# Nanobody design against a Tateyamaria Lrp/AsnC family transcriptional regulator

Target sequence: MSTCVFIQIRCRPGTTYKVAEEITLREIHSELYSTSGAYDLLMKLYVPADQDVGKFINEHLLDIDGIERSMTTMTFKVF

Starting nanobody, numbered sequentially along the chain: QVQLQESGGGLEQAGDSLRLSCAASGLITDIRPMGWFRQAPGKEREFVAYIISSGKYTYYTNSVKGRFTISRDNAKNTVYLQMNSLKPEDTAVYYCARNRYNRNIFSEEDYDYWGQGTQVTVSS

Here is the predicted structure of the unmutated complex.
Amino acid sequence: MSTCVFIQIRCRPGTTYKVAEEITLREIHSELYSTSGAYDLLMKLYVPADQDVGKFINEHLLDIDGIERSMTTMTFKVF
Amino acid sequence: QVQLQESGGGLEQAGDSLRLSCAASGLITDIRPMGWFRQAPGKEREFVAYIISSGKYTYYTNSVKGRFTISRDNAKNTVYLQMNSLKPEDTAVYYCARNRYNRNIFSEEDYDYWGQGTQVTVSS
Repeated sequence: MSTCVFIQIRCRPGTTYKVAEEITLREIHSELYSTSGAYDLLMKLYVPADQDVGKFINEHLLDIDGIERSMTTMTFKVF
Repeated sequence: QVQLQESGGGLEQAGDSLRLSCAASGLITDIRPMGWFRQAPGKEREFVAYIISSGKYTYYTNSVKGRFTISRDNAKNTVYLQMNSLKPEDTAVYYCARNRYNRNIFSEEDYDYWGQGTQVTVSS
């Protein structure tokens, strides 16, 4: 069982494509998009239900150079 | 047409170690992420471990973190599961599988080829 989350990522100016490339090389995300507005990337990610979402993201994604901040949106139901 | 064959299962005592292998054969046109799943008697098949195509990153279910290590040798088209500090709760048939594409790597539906499984039994 797994939980679907969405992560908006704000990158340092000039680093967005480098950050996206590193996320892609980790082969864990479901979808990844560049976006306009306050954030630069939108990622769809599944996390195992037996794991803390924040800890999972910290362990597997937050060492990527160029990430300034992120905002995780939890989901509860798929229609 | 890819064929996967697990080997290395057996009977062990709690605290022992065991190494499983998963050899891929047939028409192999690319190197893909691979996973290990297990199915205990009377339970659904569950995710154990996942390794990306390059082998650089790995992901584990909580119950095996720190005890199990997934690895791969792409020159041999083989994936391994090193299982240390075995517990009776690890008793299951272990399956290797090839990930179809990065969607939900923790869901068996996103794997397109499966081995026939190898039995691991851990007595207390």

No experiment stands behind the structures or binding outcomes described here; all are computed predictions.

## Around target Arg26 and Glu27

Binder Tyr50, in CDR2, hydrogen-bonds to the backbone of target Glu27. Should Y50W be considered a gain-of-binding change?

Result: No, predicted binding falls sharply, and the starting design remains the baseline, the best design so far. The candidate has no reliable placement on the target. The larger indole may not fit, and it lacks tyrosine's hydroxyl.

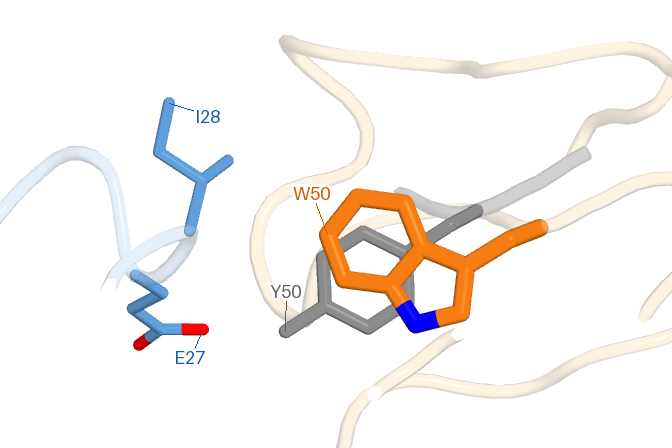
Y50W beside target Glu27 and Ile28, with the old side chain gray, the new one orange and target residues blue. Dashes in these pictures mark polar contacts in a single prediction; some don't hold up in repeat predictions, and the text doesn't count them.

Binder Asn102, in CDR3, rests against target Glu27. Is binding lost with N102D?

Result: Yes, predicted binding declines. Asp102 keeps no stable contact with the target, probably because its negative charge is repelled by the glutamate.

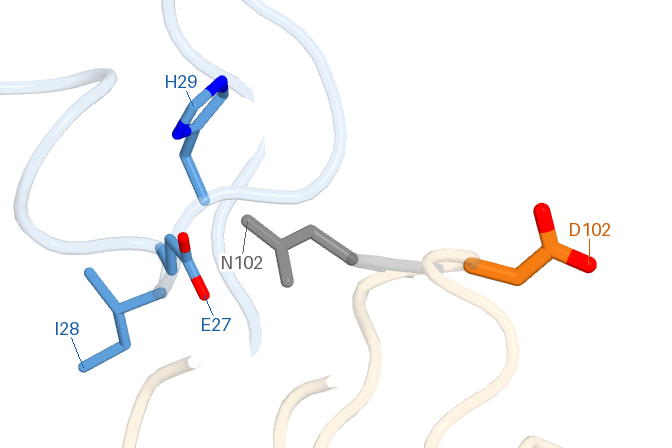
N102D with target Glu27, Ile28 and His29.

In CDR2, binder Ser53 hydrogen-bonds to target Glu27 through both backbone and side chain. Does S53A compromise binding relative to the baseline?

Result: Yes, it is predicted to bind less well. Ala53 only grazes the glutamate, and binder Tyr50 also loses its bond to that residue's backbone. The serine hydroxyl seems to help hold this target loop against CDR2.

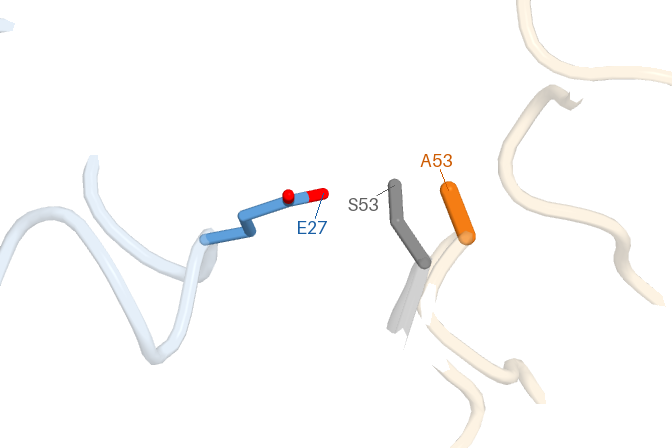
S53A with target Glu27.

Binder Tyr57, also in CDR2, hydrogen-bonds to Glu22 and Arg26 on a target helix and lies against the arginine. Would a Y57D candidate bind better or worse than the baseline?

Result: Worse; modelled binding drops. Asp57 hardly reaches target Arg26, and binder Asn62 loses a backbone hydrogen bond to target Asp50. An opposite charge on a short side chain apparently cannot replace the ring's broad contact with the arginine.

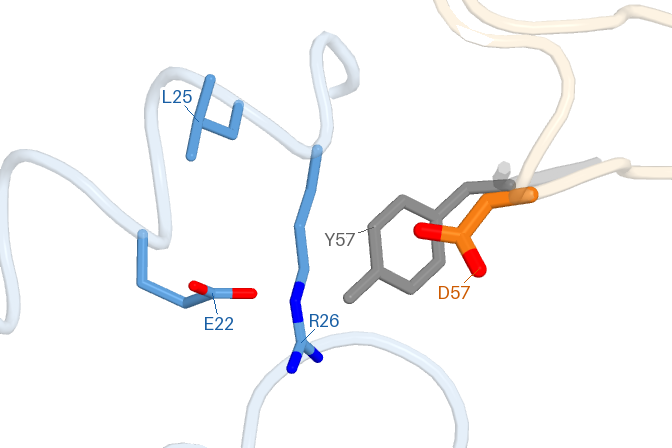
Y57D with target Glu22, Leu25 and Arg26.

## The patch around target Tyr46 and the neighboring loop

Binder Tyr50 and Ser53 bond to target Glu27, while Phe106 in CDR3 sits against target Ser2, Tyr46, Pro48 and Phe56. In which direction, if any, does Y50W/S53R/F106V move binding?

Result: Downward; predicted binding deteriorates greatly, and no dependable complex emerges. Y50W was very damaging alone and could account for this, so the cost of the other changes is unknown.

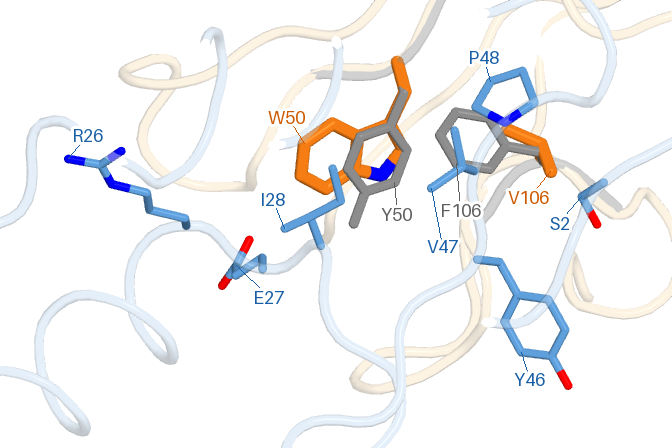
F106V and Y50W laid onto the earlier design's pose, with target residues including Glu27, Tyr46 and Pro48.

Binder Phe106 meets a largely hydrophobic patch formed by target Ser2, Tyr46, Pro48 and Phe56. Does F106W count as a gain-of-binding change?

Result: Yes, it gains predicted binding and becomes the baseline. Trp106 trades target Ser2 for Ile28, keeps the other contacts and hydrogen-bonds to the backbone of target Tyr46. The broader ring and its NH donor probably outweigh the loss of binder Tyr59's bond to the target Arg26 backbone.

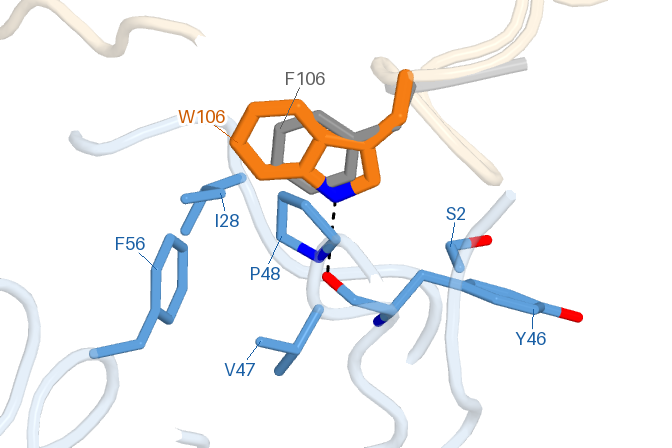
F106W with target Ser2, Ile28, Tyr46, Val47, Pro48 and Phe56.

Binder Ile52 in CDR2 leans on target Arg26 and Glu27. In CDR3, Trp106 covers the hydrophobic patch and Glu108 has no lasting target contact. Is binding lost with I52S/W106L/E108D?

Result: Yes, computed binding declines steeply. Ser52 only brushes its target neighbors, Leu106 retains just target Tyr46 and Pro48 without the hydrogen bond, and Asp108 stays unengaged. Reduced packing is a likely cause, though the changes cannot be separated.

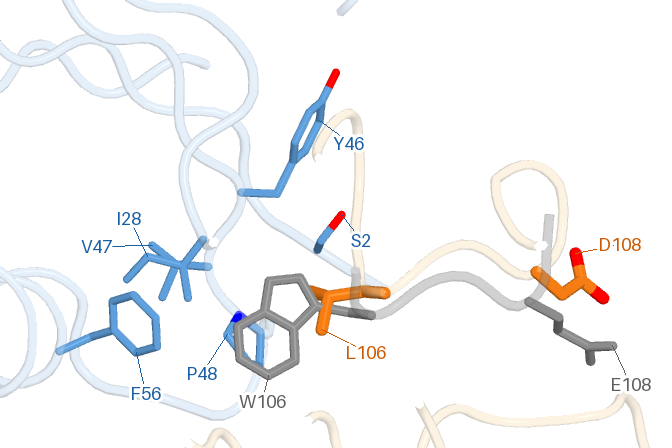
W106L/E108D with target residues including Ile28, Tyr46, Pro48 and Phe56.

Binder Ile105, in CDR3, makes only glancing contact with target Glu27 and Ile28. Does I105W compromise binding?

Result: Yes, severely in the prediction, which leaves the binding position uncertain. There may be too little room for an indole beside this target loop; light contact need not mean empty space.

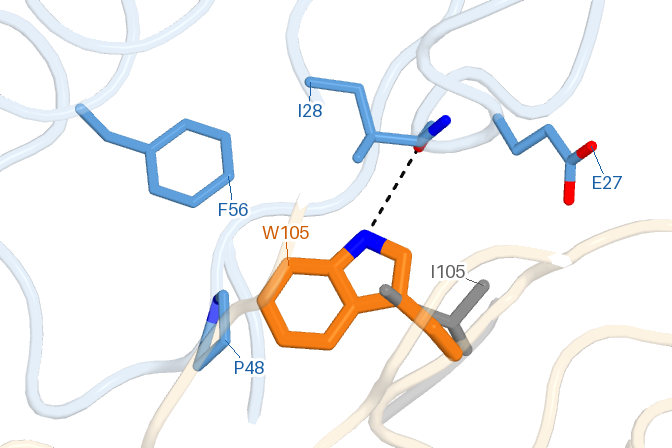
I105W with target Glu27, Ile28, Pro48 and Phe56.

Binder Ile52 sets a nonpolar side chain against the charged target residues Arg26 and Glu27. Would I52T bind better or worse than the baseline?

Result: Better; predicted binding improves, and I52T is carried forward with F106W. Thr52 keeps those contacts, binder Tyr57 now meets target Leu25, and binder Tyr59 regains its bond to the target Arg26 backbone. A smaller, more polar side chain that is still branched may suit these charged surroundings.

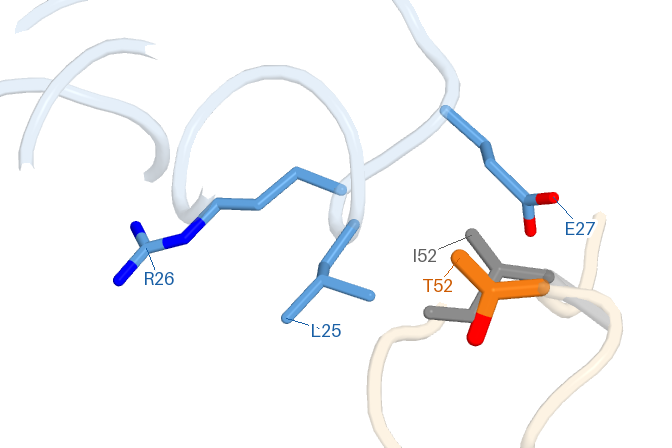
I52T with target Leu25, Arg26 and Glu27.

## Around target Ile28 and Phe56

In the baseline's CDR3, Ile105 now rests on target Ile28, while Asn99 and Ser107 have no consistent target partner. Which way, if at all, does N99Y/I105P/S107H shift binding?

Result: Upward; modelled binding improves, and all three changes join the baseline. Pro105 stays on target Ile28, Tyr99 skims target Glu27 and His29, and His107 makes no stable contact.

Elsewhere, binder Tyr50 gains contact with target Ile28, and binder Tyr59 with target Phe56. Binder Asn62 gains a backbone bond to target Asp50 but stops touching target Gln51. Proline may stiffen CDR3 in a useful shape, but no single change can be credited.

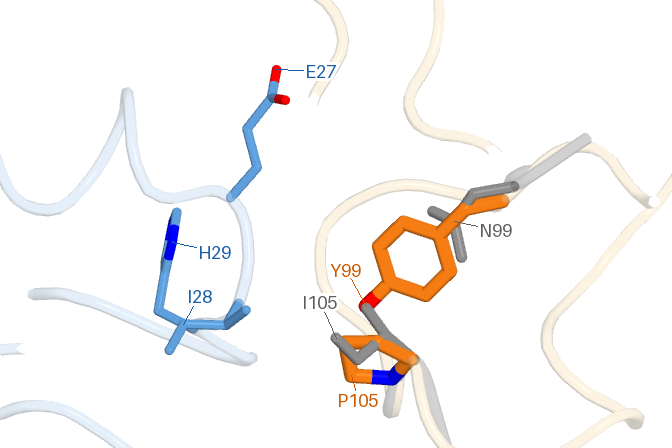
I105P and N99Y with target Glu27, Ile28 and His29.

Binder Pro105 holds its compact ring against target Ile28. Should P105Y be considered a gain-of-binding change?

Result: No, it loses much of its predicted binding. Tyr105 still touches target Ile28, but binder Tyr50 loses packing against target Glu27 and Ile28, as does binder Tyr59 against target Phe56. As with tryptophan here, a bulky aromatic probably crowds its neighbors.

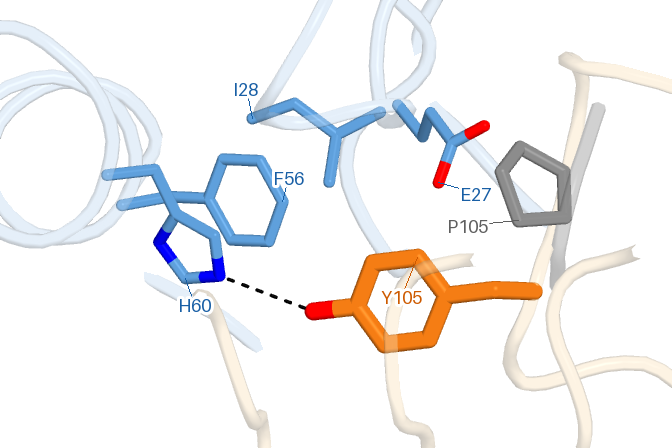
P105Y with target Glu27, Ile28, Phe56 and His60.

Binder Tyr59, in CDR2, bonds to the target Arg26 backbone and nestles among target Ile28, Phe56 and His60. Is binding lost with Y59D?

Result: Yes, predicted binding declines drastically, with no trustworthy arrangement of the complex. Aspartate presumably cannot span these contacts, and it puts a charge beside hydrophobic side chains.

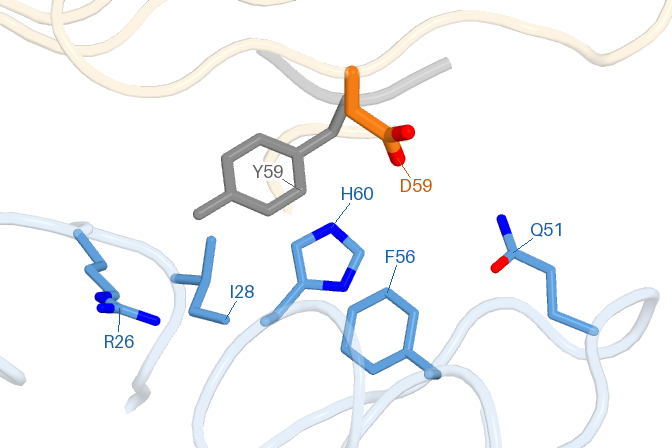
Y59D with target Arg26, Ile28, Gln51, Phe56 and His60.

Binder Trp106 now covers target Ile28, Tyr46, Val47, Pro48 and Phe56, and bonds to the backbone of that tyrosine. Does W106I compromise binding?

Result: Yes, the computed loss is large. Ile106 reaches only target Ser2 and Pro48. Binder Tyr50, Thr52 and Asn102 also lose contacts with target Ile28, Arg26 and His29, respectively. Hydrophobicity alone seems insufficient without a broad aromatic face.

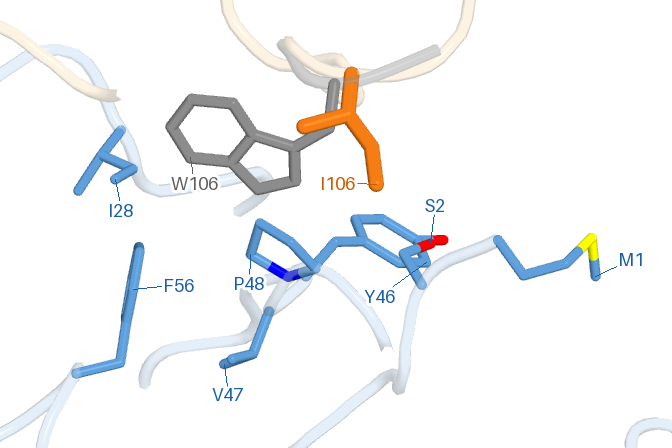
W106I with target residues including Ser2, Tyr46, Pro48 and Phe56.

## Across the CDR2 and CDR3 surface

Binder Tyr57 lies on target Leu25 and Arg26, while binder Tyr59 and Trp106 both touch target Ile28 and Phe56. Would Y57V/Y59R/W106Y bind better or worse than the baseline?

Result: Far worse; expected binding plunges, and the candidate cannot be placed with confidence. Altering several aromatic contacts together probably removes too much packing, though each change's share is unknown.

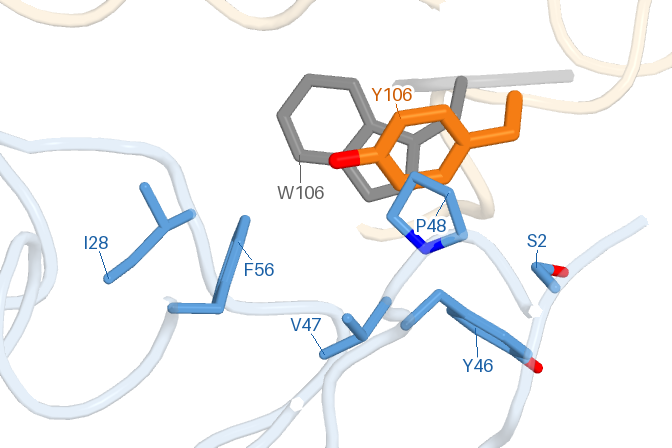
W106Y with target residues including Ile28, Tyr46, Pro48 and Phe56.

Binder Thr52 contacts target Arg26 and Glu27, binder Asn102 now hydrogen-bonds to target His29, and binder Trp106 fills the hydrophobic patch. In which direction, if any, does T52W/N102Y/W106N move binding?

Result: Downward; predicted binding deteriorates greatly, and no convincing pose remains. Added bulk at binder positions 52 and 102 and the missing indole at 106 could each contribute.

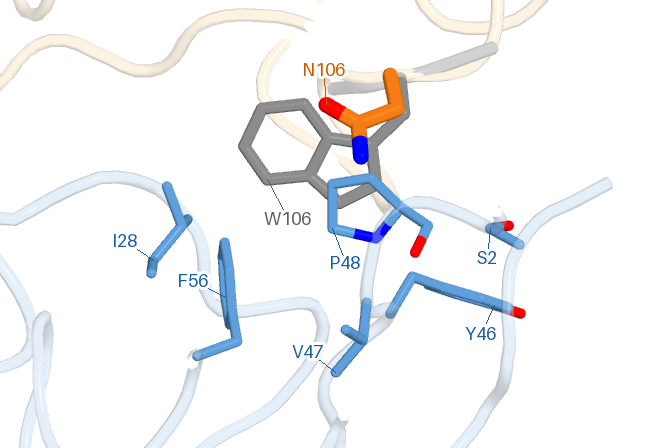
W106N laid onto the earlier design's pose, with target residues including Tyr46, Pro48 and Phe56.

Binder Tyr50 lies against target Glu27 and Ile28 and bonds to the glutamate's backbone. Binder Tyr99 grazes target Glu27 and His29, and binder Asn102 bonds to that histidine. Is Y50Q/Y99T/N102Y a gain-of-binding candidate?

Result: No, it loses heavily in modelled binding. Gln50 scarcely meets the target loop, and neither Thr99 nor Tyr102 holds a contact. Binder Tyr59 parts from target Phe56, and binder Pro105 from target Ile28. Losing the Tyr50 ring may loosen this cluster, but that change is not isolated.

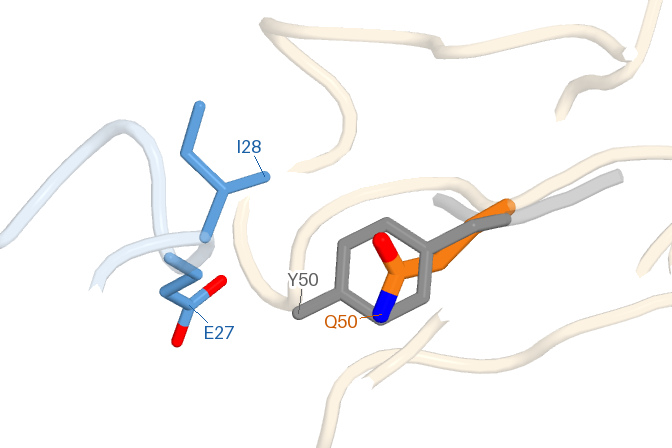
Y50Q with target Glu27 and Ile28.

## Contacts at target Arg26, Ser2 and Ile28

Binder Tyr57 rests on target Leu25 and Arg26 and hydrogen-bonds to the arginine. Is binding lost with Y57F?

Result: No, predicted binding is about the same, and the baseline keeps tyrosine. Phe57 retains the packing without the hydrogen bond, and binder Asn102 loses its bond to target His29. Together with Y57D, this suggests that the ring matters more than the hydroxyl.

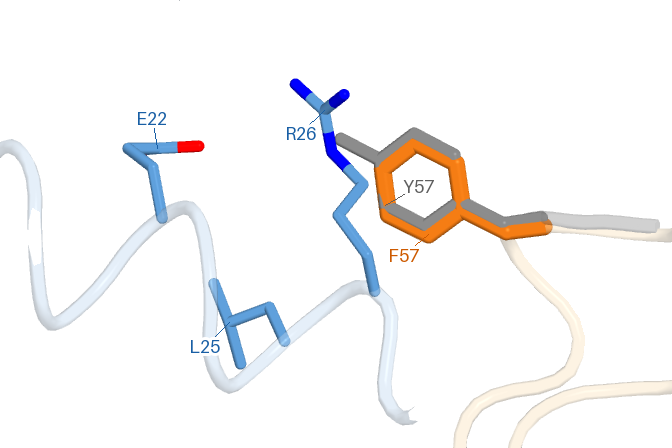
Y57F with target Glu22, Leu25 and Arg26.

Binder Asn104, in CDR3, hydrogen-bonds to target Ser2 and touches target Tyr46. Does N104W compromise binding?

Result: Yes, the predicted penalty is large. Trp104 touches both residues but forms no hydrogen bond. Binder Arg103 gains packing against target Tyr46 while binder Trp106 loses it. Binder Tyr50's packing against target Glu27 and binder Asn102's bond to target His29 also disappear. The extra bulk probably displaces neighboring side chains.

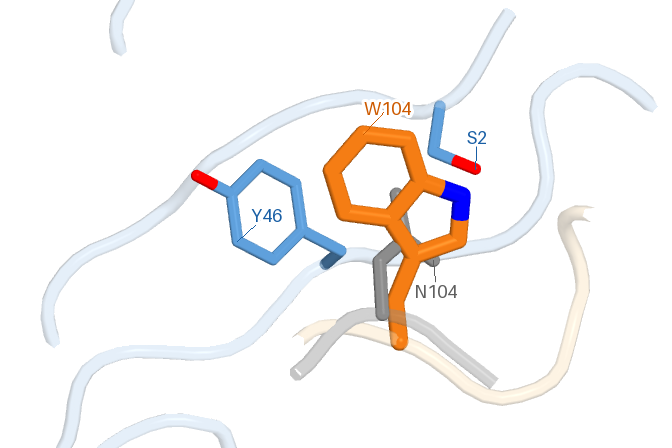
N104W with target Ser2 and Tyr46.

Binder Pro105 sits against target Ile28. Would P105V bind better or worse than the baseline?

Result: Neither; computed binding is about the same, so proline stays. Val105 keeps the contact, although binder Asn102 loses its bond to target His29. Modest size appears to matter more here than proline's rigidity.

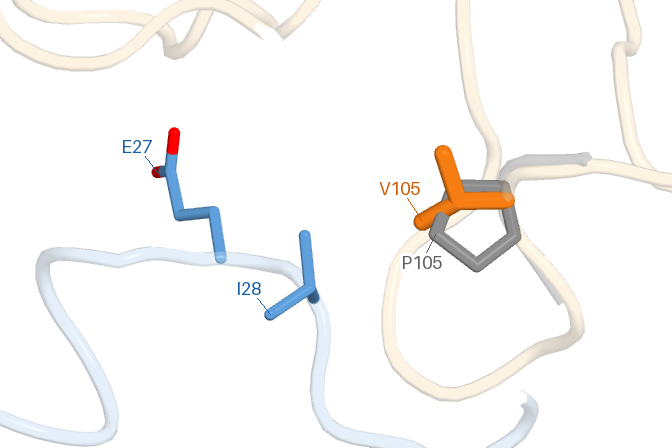
P105V with target Glu27 and Ile28.

## The whole interface

The best design carries I52T/N99Y/I105P/F106W/S107H. It is predicted to bind far better than the starting nanobody, and its interface is modelled with confidence.

Final sequence: QVQLQESGGGLEQAGDSLRLSCAASGLITDIRPMGWFRQAPGKEREFVAYITSSGKYTYYTNSVKGRFTISRDNAKNTVYLQMNSLKPEDTAVYYCARYRYNRNPWHEEDYDYWGQGTQVTVSS

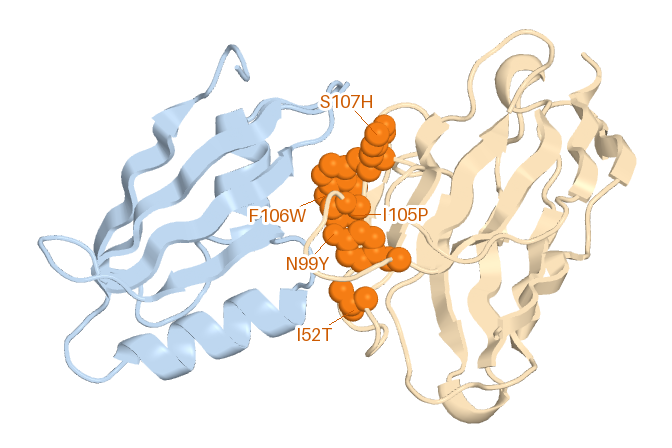
The final complex, with the target pale blue, the binder pale orange and side chains that differ from the start as orange spheres.

The predictions favor a binder that holds the target's Arg26–Ile28 stretch while covering the patch around target Tyr46, Pro48 and Phe56. For that patch they prefer tryptophan at binder position 106, which offers both a broad face and a hydrogen bond to the target backbone.

In CDR2, they favor tyrosines at 50 and 59, threonine at 52, a serine hydroxyl at 53, and either tyrosine or phenylalanine at 57. In CDR3, they favor asparagine over the alternatives tried at 102 and 104, and a compact proline or valine at 105. Binder framework residues Tyr60, Thr61 and Asn62 add hydrogen bonds to target Asp50 and Gln51, though no candidate tests their importance.

The predictions argue against tryptophan at binder positions 50 and 104, large aromatics at 105, aspartate at 57, 59 or 102, and a smaller aliphatic side chain at 106.